# Fitting a minibinder to COMM domain-containing protein 6

The target, COMM domain-containing protein 6 from Xenopus laevis: MFERELEALGFEKTGDLIKIVPPDLFAELCQQSVQHLQRQRSGVDCHAIFQSFQAVGVHISEDELRKIIRGMTALFSTAAKYNVTCEELLSMLISKLPKQILQVIRHVWNEEGKHLCELQKSRDLLPSGELVDFHWKIGMAVSSDSCRSLNHPYVTVELKVADYSGQITSKILELTIPEFKNFHKQFKEMSAVLETV

The starting binder, a 74-residue design with four helices: SRAKDELIERMVAGVESGKIRVLYRYLLRLMEKRRRRAQKKVDEFLDLLMEGLETGDYEEANRKIEEANRRFAQ

The two are predicted to dock like this:
């Protein structure tokens, strides 16, 4: 359920940091986070927002700001996963966040929530977690030789993903051999290009 | 780096499979943000998989992968 997943994400730890954020800068942070999830921008410009905080005298480290950004990105991503209404979202936050912050969240969700939910259903929403580890193996149709329901070997990858609270979940992907060979070739090319930037 | 994040999204946008896009995003971002150790682990595991697929000895390939996994767990 949305409520349990939000609690498991440890959002309450981020709430104390959010309380000191000016509402207008919080709105910018939230808008960039939602645009990032929708791939309308490459990411939240943490450094620019941090400079804005320094300009108005808010004492928060850049690392603390990154935690807020990750927390809000996880919040909107999780809300889209469960297709929550704006009222459901706010009812979970009303005891944890100041009124001005809640009004920002209300505005952002009213404007973007429907589209985020649509993207989540099609698996086009940007993942909110950070990969911390992975494992690969070649799998086989090992349930029974006589069954042969999987006649071909396949590649299994386990992705260990941390949410902003540090809690780790696993995602399992299975690739056919042709899929893996194409992935390997393209990944080497993409990785090489990425190193030149 | 913001430039690298933008490049990752452009490269991945052409991939039709949602499953494969997820995999590219996670691994490329790990490599963009991680030290040489993450790079070595990804490269070694992919090379071991390709070697196993070329030889056809999948049991041996998986044994090497498990041994590599134990080395990188330290």

The site combines strands bearing Phe134, Trp136 and Ile138 with a helical surface bearing Phe180, Phe183, Phe187 and Met190. Residues numbered above 74 are the target's; lower numbers are the binder's unless marked otherwise. Each mutant is built on and compared with the incumbent, the best design so far. All structures and outcomes here are a model's predictions, plausible but unverified by experiment.

## Helix 2 and the hydrophobic face

Q: Arg21 pairs with Asp124, Tyr24 lies against Phe183, Gln186, Phe187 and Met190, and Arg29 grazes Leu126. What do p.Arg21Lys, p.Tyr24Asn and p.Arg29Met do to binding?

A: Predicted binding weakens, and no reliable pose emerges. Asparagine may suit the tyrosine's surroundings poorly, but the three effects cannot be separated.

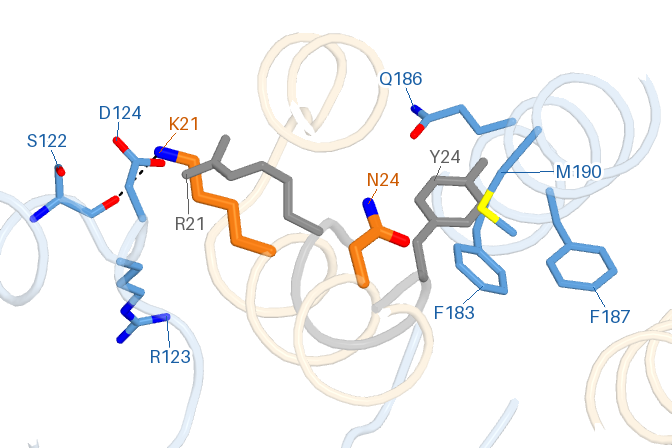
p.Tyr24Asn and p.Arg21Lys near target Asp124, Phe183 and Phe187, with old side chains gray, new ones orange and target residues blue. Throughout, dashed lines are the polar contacts of just the one model drawn; the text follows the consensus of the predictions, so the two can differ.

Q: Leu23 nestles among Trp136, Val157, Leu159, Leu173, Leu175 and Phe183. Does p.Leu23Asn cost us anything?

A: Yes, modelled binding falls and the pose becomes uncertain. Burying a polar amide among these greasy side chains is probably costly.

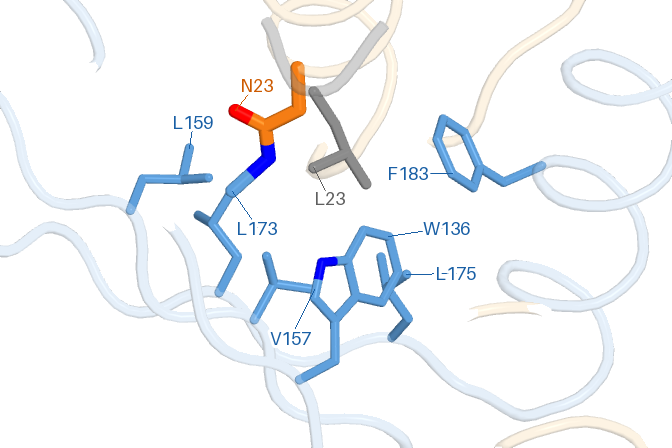
p.Leu23Asn among target Trp136, Val157 and Phe183.

Q: Val22 has no steady partner, while Leu27 touches Phe134, Trp136, Phe183 and Phe187. Is the binder worse after p.Val22Glu and p.Leu27Ile?

A: Yes, it is predicted to bind worse. Glu22 gains a salt bridge to Lys171, but Ile27 loses Phe134; the lost packing may outweigh the charge pair.

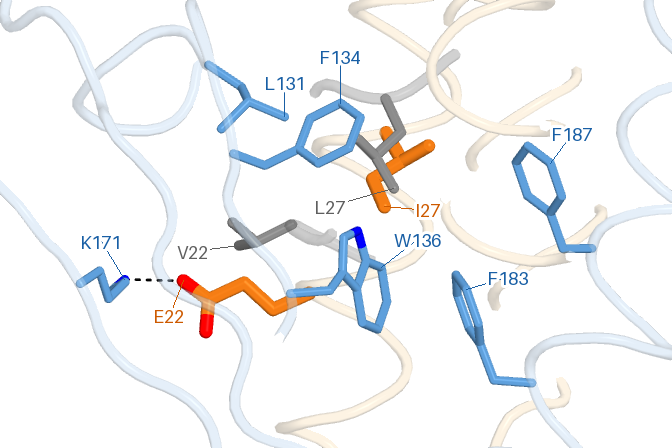
p.Leu27Ile and p.Val22Glu with target Phe134, Lys171 and Phe187.

## Helix 1 and the central contacts

Q: Ala3 makes no lasting contact. Would the p.Ala3Met mutant outcompete the incumbent?

A: Plausibly not; the model has them evenly matched, so alanine stays. Met3 reaches Val197, but salt bridges lost elsewhere may offset this.

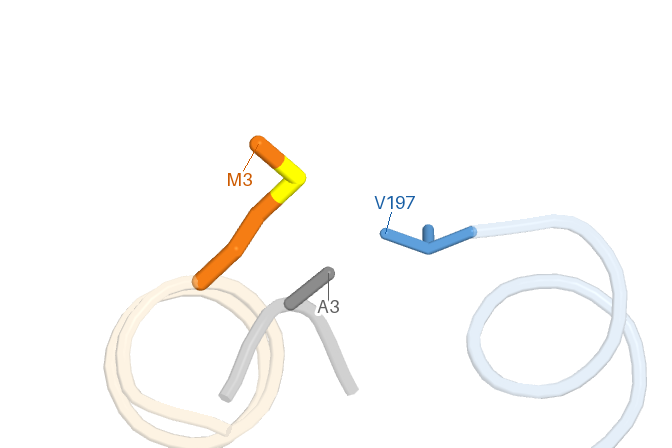
p.Ala3Met beside target Val197.

Q: Val15, in a loop, brushes Met190; Ile20 touches Leu175; and Leu49, on helix 3, meets Trp136, Ile138, Val155 and Phe180. What follows from p.Val15Met, p.Ile20Leu and p.Leu49Met?

A: Computed binding weakens, with no dependable pose to explain why. Preserving hydrophobic character is apparently not enough.

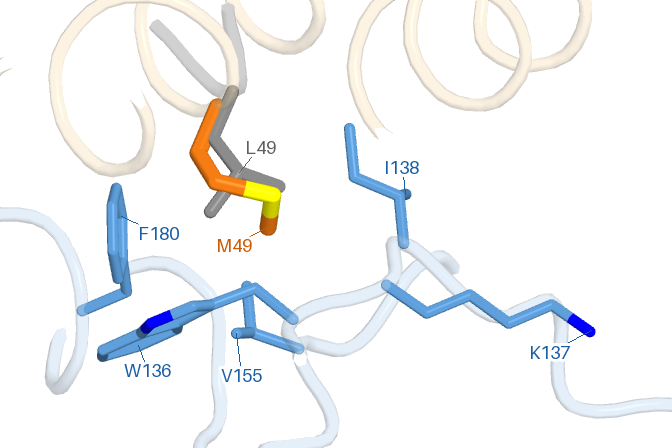
p.Leu49Met among target Trp136, Ile138 and Phe180.

Q: Lys4 rests on Leu194 and Val197, Ile20 on Leu175, and Leu27 on the aromatic cluster. Is there a price for p.Lys4Arg, p.Ile20Ala and p.Leu27Ile?

A: Yes, predicted binding drops, and the binder cannot be placed reliably. Shrinking one hydrophobic side chain and reshaping another may loosen the fit.

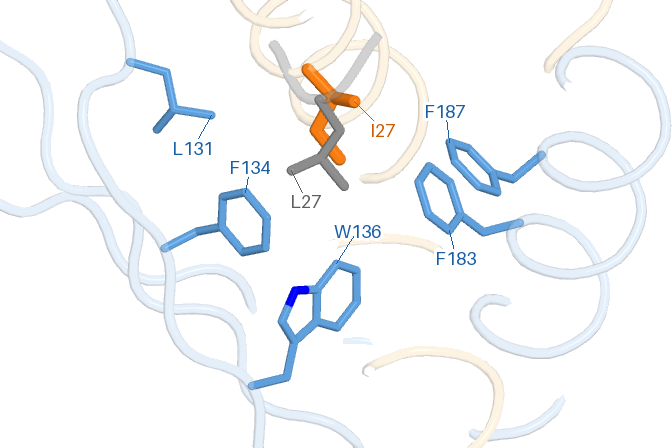
p.Leu27Ile facing target Phe134, Trp136 and Phe187.

Q: Arg2 touches target Ser42 and pairs with target Asp45, Met11 meets Met190 and Val193, and Met31 meets Phe187. Do p.Arg2Asp, p.Met11Thr and p.Met31Ile make a worse binder?

A: Yes, according to the model, which finds no convincing pose. Charge reversal and shorter side chains could both contribute.

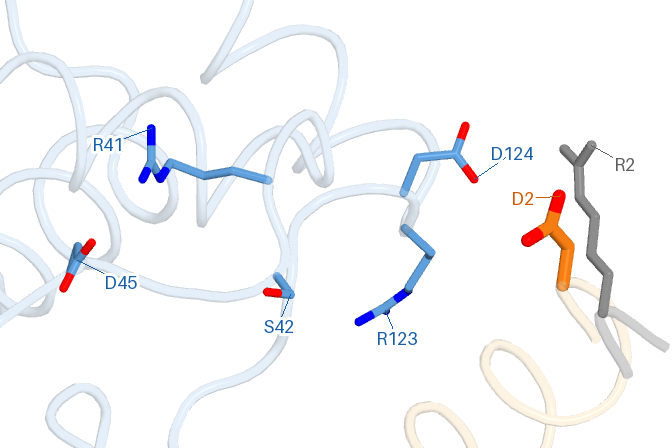
p.Arg2Asp near target Ser42 and Asp45.

## The early turns of helix 2 and their surroundings

Q: Ile20 contacts Leu175, Leu23 occupies the pocket by Trp136, and Tyr24 covers Phe183, Gln186, Phe187 and Met190. Would a mutant with p.Ile20Asn, p.Leu23Ile and p.Tyr24Ser outcompete the incumbent?

A: Yes, by a large predicted margin, and it becomes the incumbent. Asn20 touches Phe183 and hydrogen-bonds to Gln186, Ile23 retains much of the pocket, and Ser24 hardly reaches the target. Elsewhere, Val15 settles against Met190. Removing the ring may let the helix reseat around the new hydrogen bond, though the credit belongs to the trio.

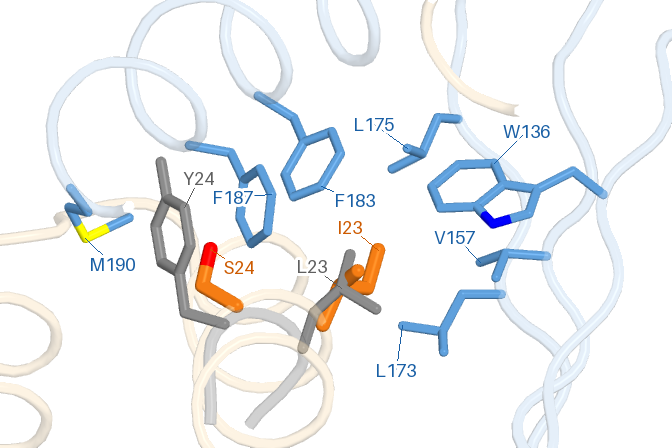
p.Leu23Ile and p.Tyr24Ser with target Trp136, Phe183 and Met190.

Q: Glu9 pairs with target Arg39. Lys19 lies along Leu173 and Leu175, bonding to Glu179 and the Glu174 backbone, while Leu46 touches Trp136, Phe180, His184 and Phe187. How do p.Glu9Asp, p.Lys19Phe and p.Leu46Tyr affect binding?

A: Predicted binding becomes far weaker. Asp9 keeps its salt bridge, but Phe19 loses both polar links, and Tyr46 leaves Trp136 and Phe187, perhaps too bulky for that space.

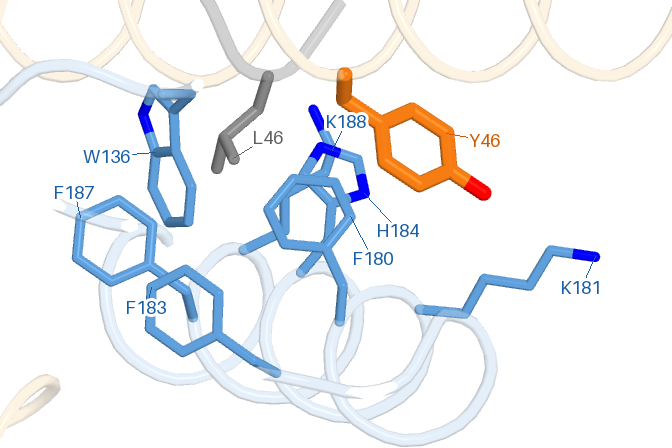
p.Leu46Tyr with target Trp136, Phe180 and His184.

Q: Asn20 engages Phe183 and Gln186, Ile23 sits in the pocket, and Ser24 skims the helical surface. Do p.Asn20Gly, p.Ile23Leu and p.Ser24Leu cost us binding?

A: Yes, a great deal in the model. Gly20 forfeits the hydrogen bond and Leu23 loses Leu175, although Leu24 reaches Phe183 and Met190. Glycine may loosen the helix, and renewed bulk at 24 may shift it.

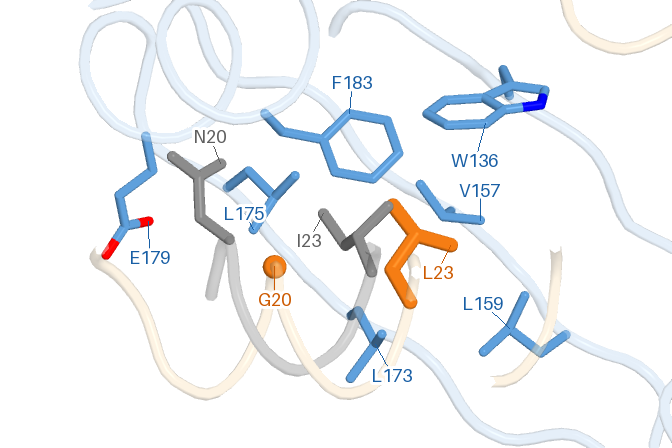
p.Ile23Leu and p.Asn20Gly near target Trp136, Leu175 and Phe183.

## The strands and the Pro127 loop

Q: Val15 touches Met190; Tyr26 spans Leu131, Leu159, Val161 and Lys171; and Tyr58, on helix 4, covers Ile138, Met140 and Pro153. Is binding worse after p.Val15Ser, p.Tyr26Asp and p.Tyr58Val?

A: Yes, far worse by prediction. Ser15 bonds to Gln186 and Asp26 pairs with Lys171, but the three positions lose Met190, Val161 and Pro153 respectively. The polar gains seem not to repay the lost packing.

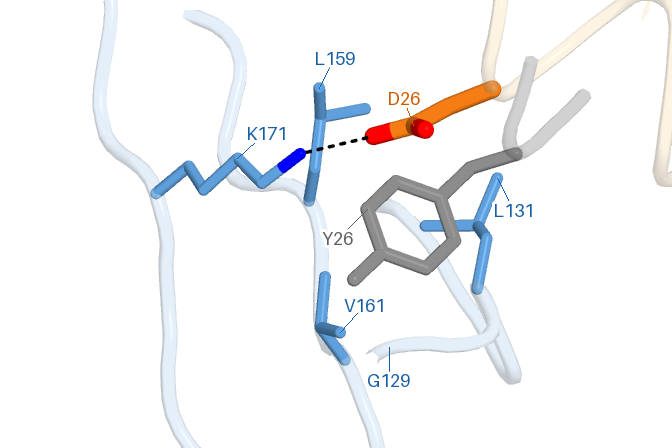
p.Tyr26Asp with target Leu131, Val161 and Lys171.

Q: Arg25 leans on Pro127. Would the p.Arg25His mutant beat the incumbent to the target?

A: Yes, it is predicted to, and it takes over. His25 keeps Pro127, while Glu9 trades its salt bridge with target Arg39 for a hydrogen bond to target His36. Less positive charge near that target arginine may help, since the local packing alone offers no explanation.

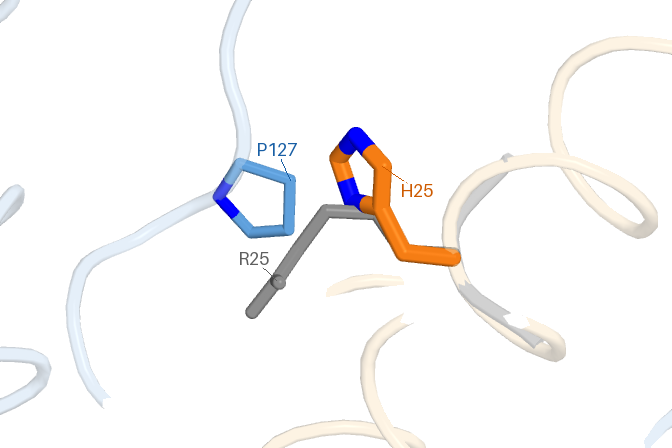
p.Arg25His beside target Pro127, with the old binder superimposed on the new pose.

## The edges of the site

Q: Lys4 and Leu7 both touch Leu194 and Val197, and Leu7 also meets Val193. What consequence do p.Lys4Trp and p.Leu7Tyr have?

A: Modelled binding weakens. Trp4 adds no partners, Tyr7 loses Leu194, and Asn20 loses its bond to Gln186. The larger rings may nudge the binder out of position.

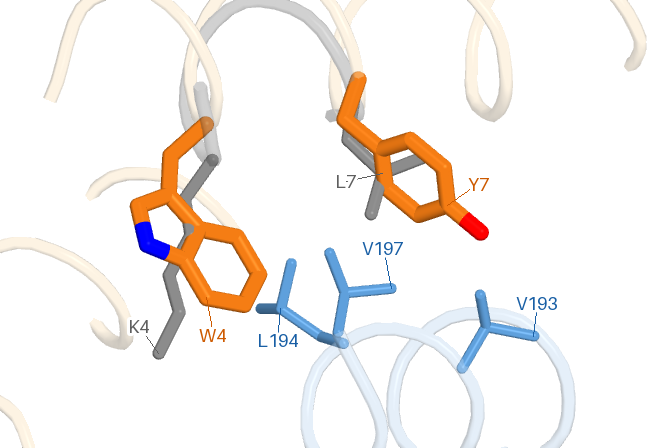
p.Leu7Tyr and p.Lys4Trp against target Val193, Leu194 and Val197.

Q: Arg21 pairs with Asp124 but presses against the like-charged target Arg39, and Leu30 touches Leu131 and Phe134. Do p.Arg21Lys and p.Leu30Tyr cost anything?

A: No, predicted binding improves slightly, and both carry forward. Lys21 keeps the salt bridge and, though still near target Arg39, no longer presses on it, possibly easing repulsion. Tyr30 retains both partners.

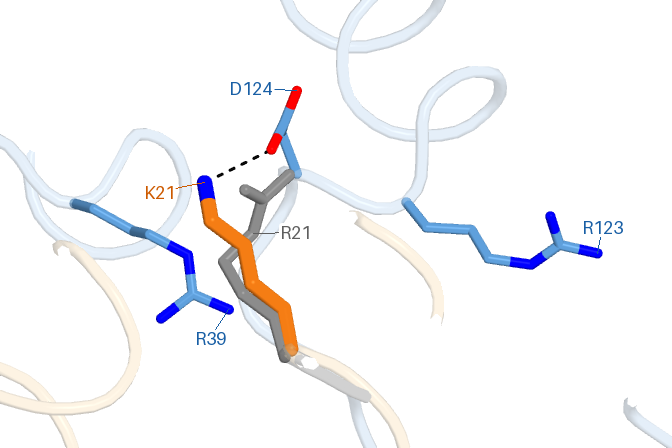
p.Arg21Lys near target Arg39 and Asp124.

Q: Gly18 grazes Ser122 and Arg123, Arg29 has no steady partner, and Asp43 pairs with Lys188. Do p.Gly18Pro, p.Arg29Met and p.Asp43Ser leave us worse off?

A: No, computed binding is slightly better, making this the incumbent. Pro18 rests on Arg123, Met29 stays free, and Ser43 gives up the salt bridge. Proline may steady the start of helix 2, though its effect is not isolated.

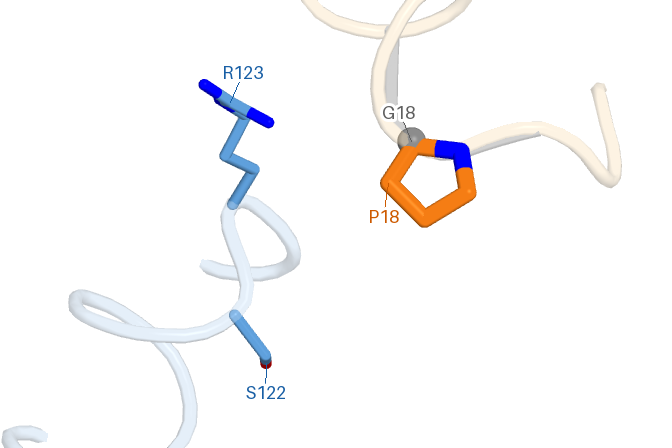
p.Gly18Pro beside target Ser122 and Arg123.

Q: Ile65, on helix 4, only brushes Trp136. Would the p.Ile65Tyr mutant outcompete the incumbent?

A: Plausibly not; the predictions are about level, and isoleucine stays. Tyr65 hydrogen-bonds to His135 and lies against Trp136, but Ile23 loses Trp136 and Tyr30 loses Phe134, perhaps cancelling the gain.

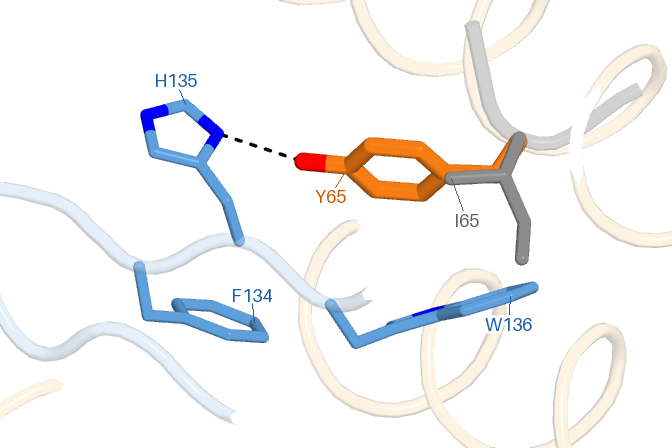
p.Ile65Tyr by target His135 and Trp136.

## The helical surface from Phe180 to Leu194

Q: Leu27, Leu28 and Met31 all touch Phe187; Leu27 also meets Phe134, and Leu28 meets Met190 and Ser191. What do p.Leu27Ile, p.Leu28Trp and p.Met31Val do to binding?

A: It is predicted to weaken. Ile27 keeps its partners and Trp28 adds Leu194, but Val31 loses contact. Shorter reach, or two more beta-branched residues in a helix, may be responsible.

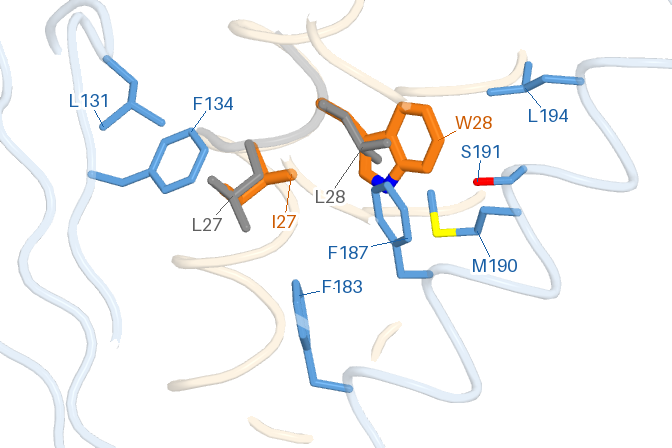
p.Leu28Trp and p.Leu27Ile with target Phe134, Phe187 and Leu194.

Q: Lys21 pairs with Asp124, Val22 touches Arg123, and Met50 spans Phe180 and His184. Do we pay for p.Lys21Arg, p.Val22Leu and p.Met50Leu?

A: Yes, modelled binding declines. Arg21 keeps the salt bridge and Leu22 adds Pro127 and Leu173, but Leu50 loses His184 and Pro18 loses Arg123. Methionine's reach may matter at 50.

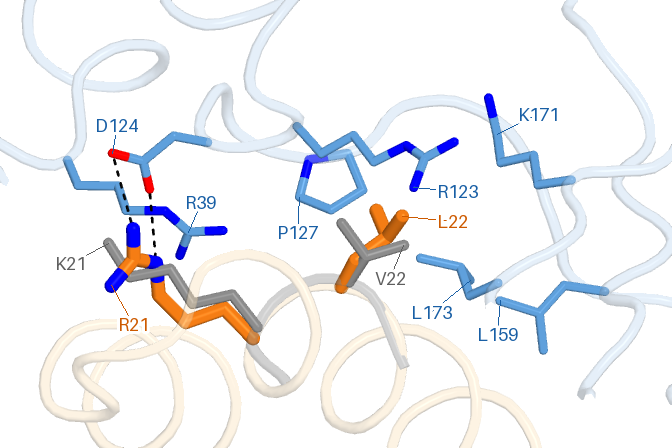
p.Val22Leu and p.Lys21Arg near target Arg123, Asp124 and Pro127.

Q: Met11 touches Met190 and Val193, Val12 skims target Arg39 and Met190, and Asn20 engages Phe183 and Gln186. Would a mutant with p.Met11Phe, p.Val12Tyr and p.Asn20Ile outcompete the incumbent?

A: No, it is predicted to lose heavily. Phe11 shifts toward Gln186 and Phe187, Tyr12 meets target Arg39, and Ile20 regains Leu175 but loses the hydrogen bond. That loss may contribute, as may crowding by the new rings.

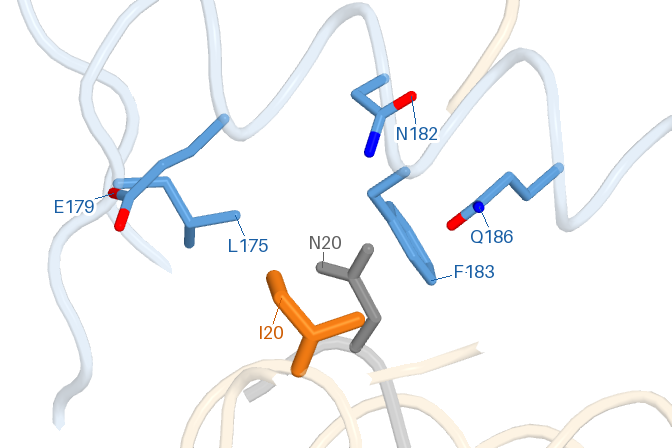
p.Asn20Ile among target Leu175, Phe183 and Gln186.

## The whole interface

The best design is the incumbent that acquires Pro18, Met29 and Ser43 on top of Asn20, Lys21, Ile23, Ser24, His25 and Tyr30. It is predicted to bind far better than the start, with a confidently modelled interface.

Its sequence: SRAKDELIERMVAGVESPKNKVISHYLLMYMEKRRRRAQKKVSEFLDLLMEGLETGDYEEANRKIEEANRRFAQ

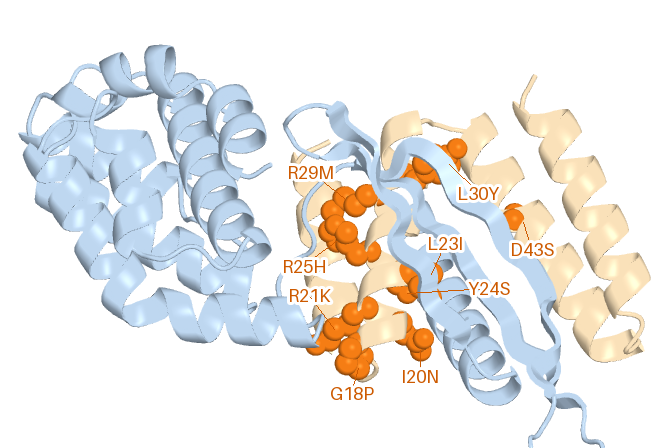
The final complex, with the target pale blue, the binder pale orange and side chains that differ from the start as orange spheres.

The predictions favor a broad hydrophobic face. Ile23 fills the pocket by Trp136, while Leu27, Leu28 and Met31 gather around Phe187. Phe45, Leu46, Leu49 and Met50 continue across the target's aromatic residues, and tyrosines at 26 and 58 cover the strands.

They also favor a few well-placed polar groups: Lys19 reaching Glu179, Lys21 reaching Asp124, and Asn20 bonding to Gln186. The largest gain combines that asparagine with isoleucine at 23 and a small serine at 24. Histidine at 25 is the only gain traced to a single mutation.

The clearest thing to avoid is a polar amide at 23. Combined mutants also argue, less directly, against large rings at 4, 7, 11 and 46, beta-branching at 27 and 31, and exchanging broad packing for salt bridges. In these models, an added contact often comes at the expense of others, so the fit must be judged across the whole interface.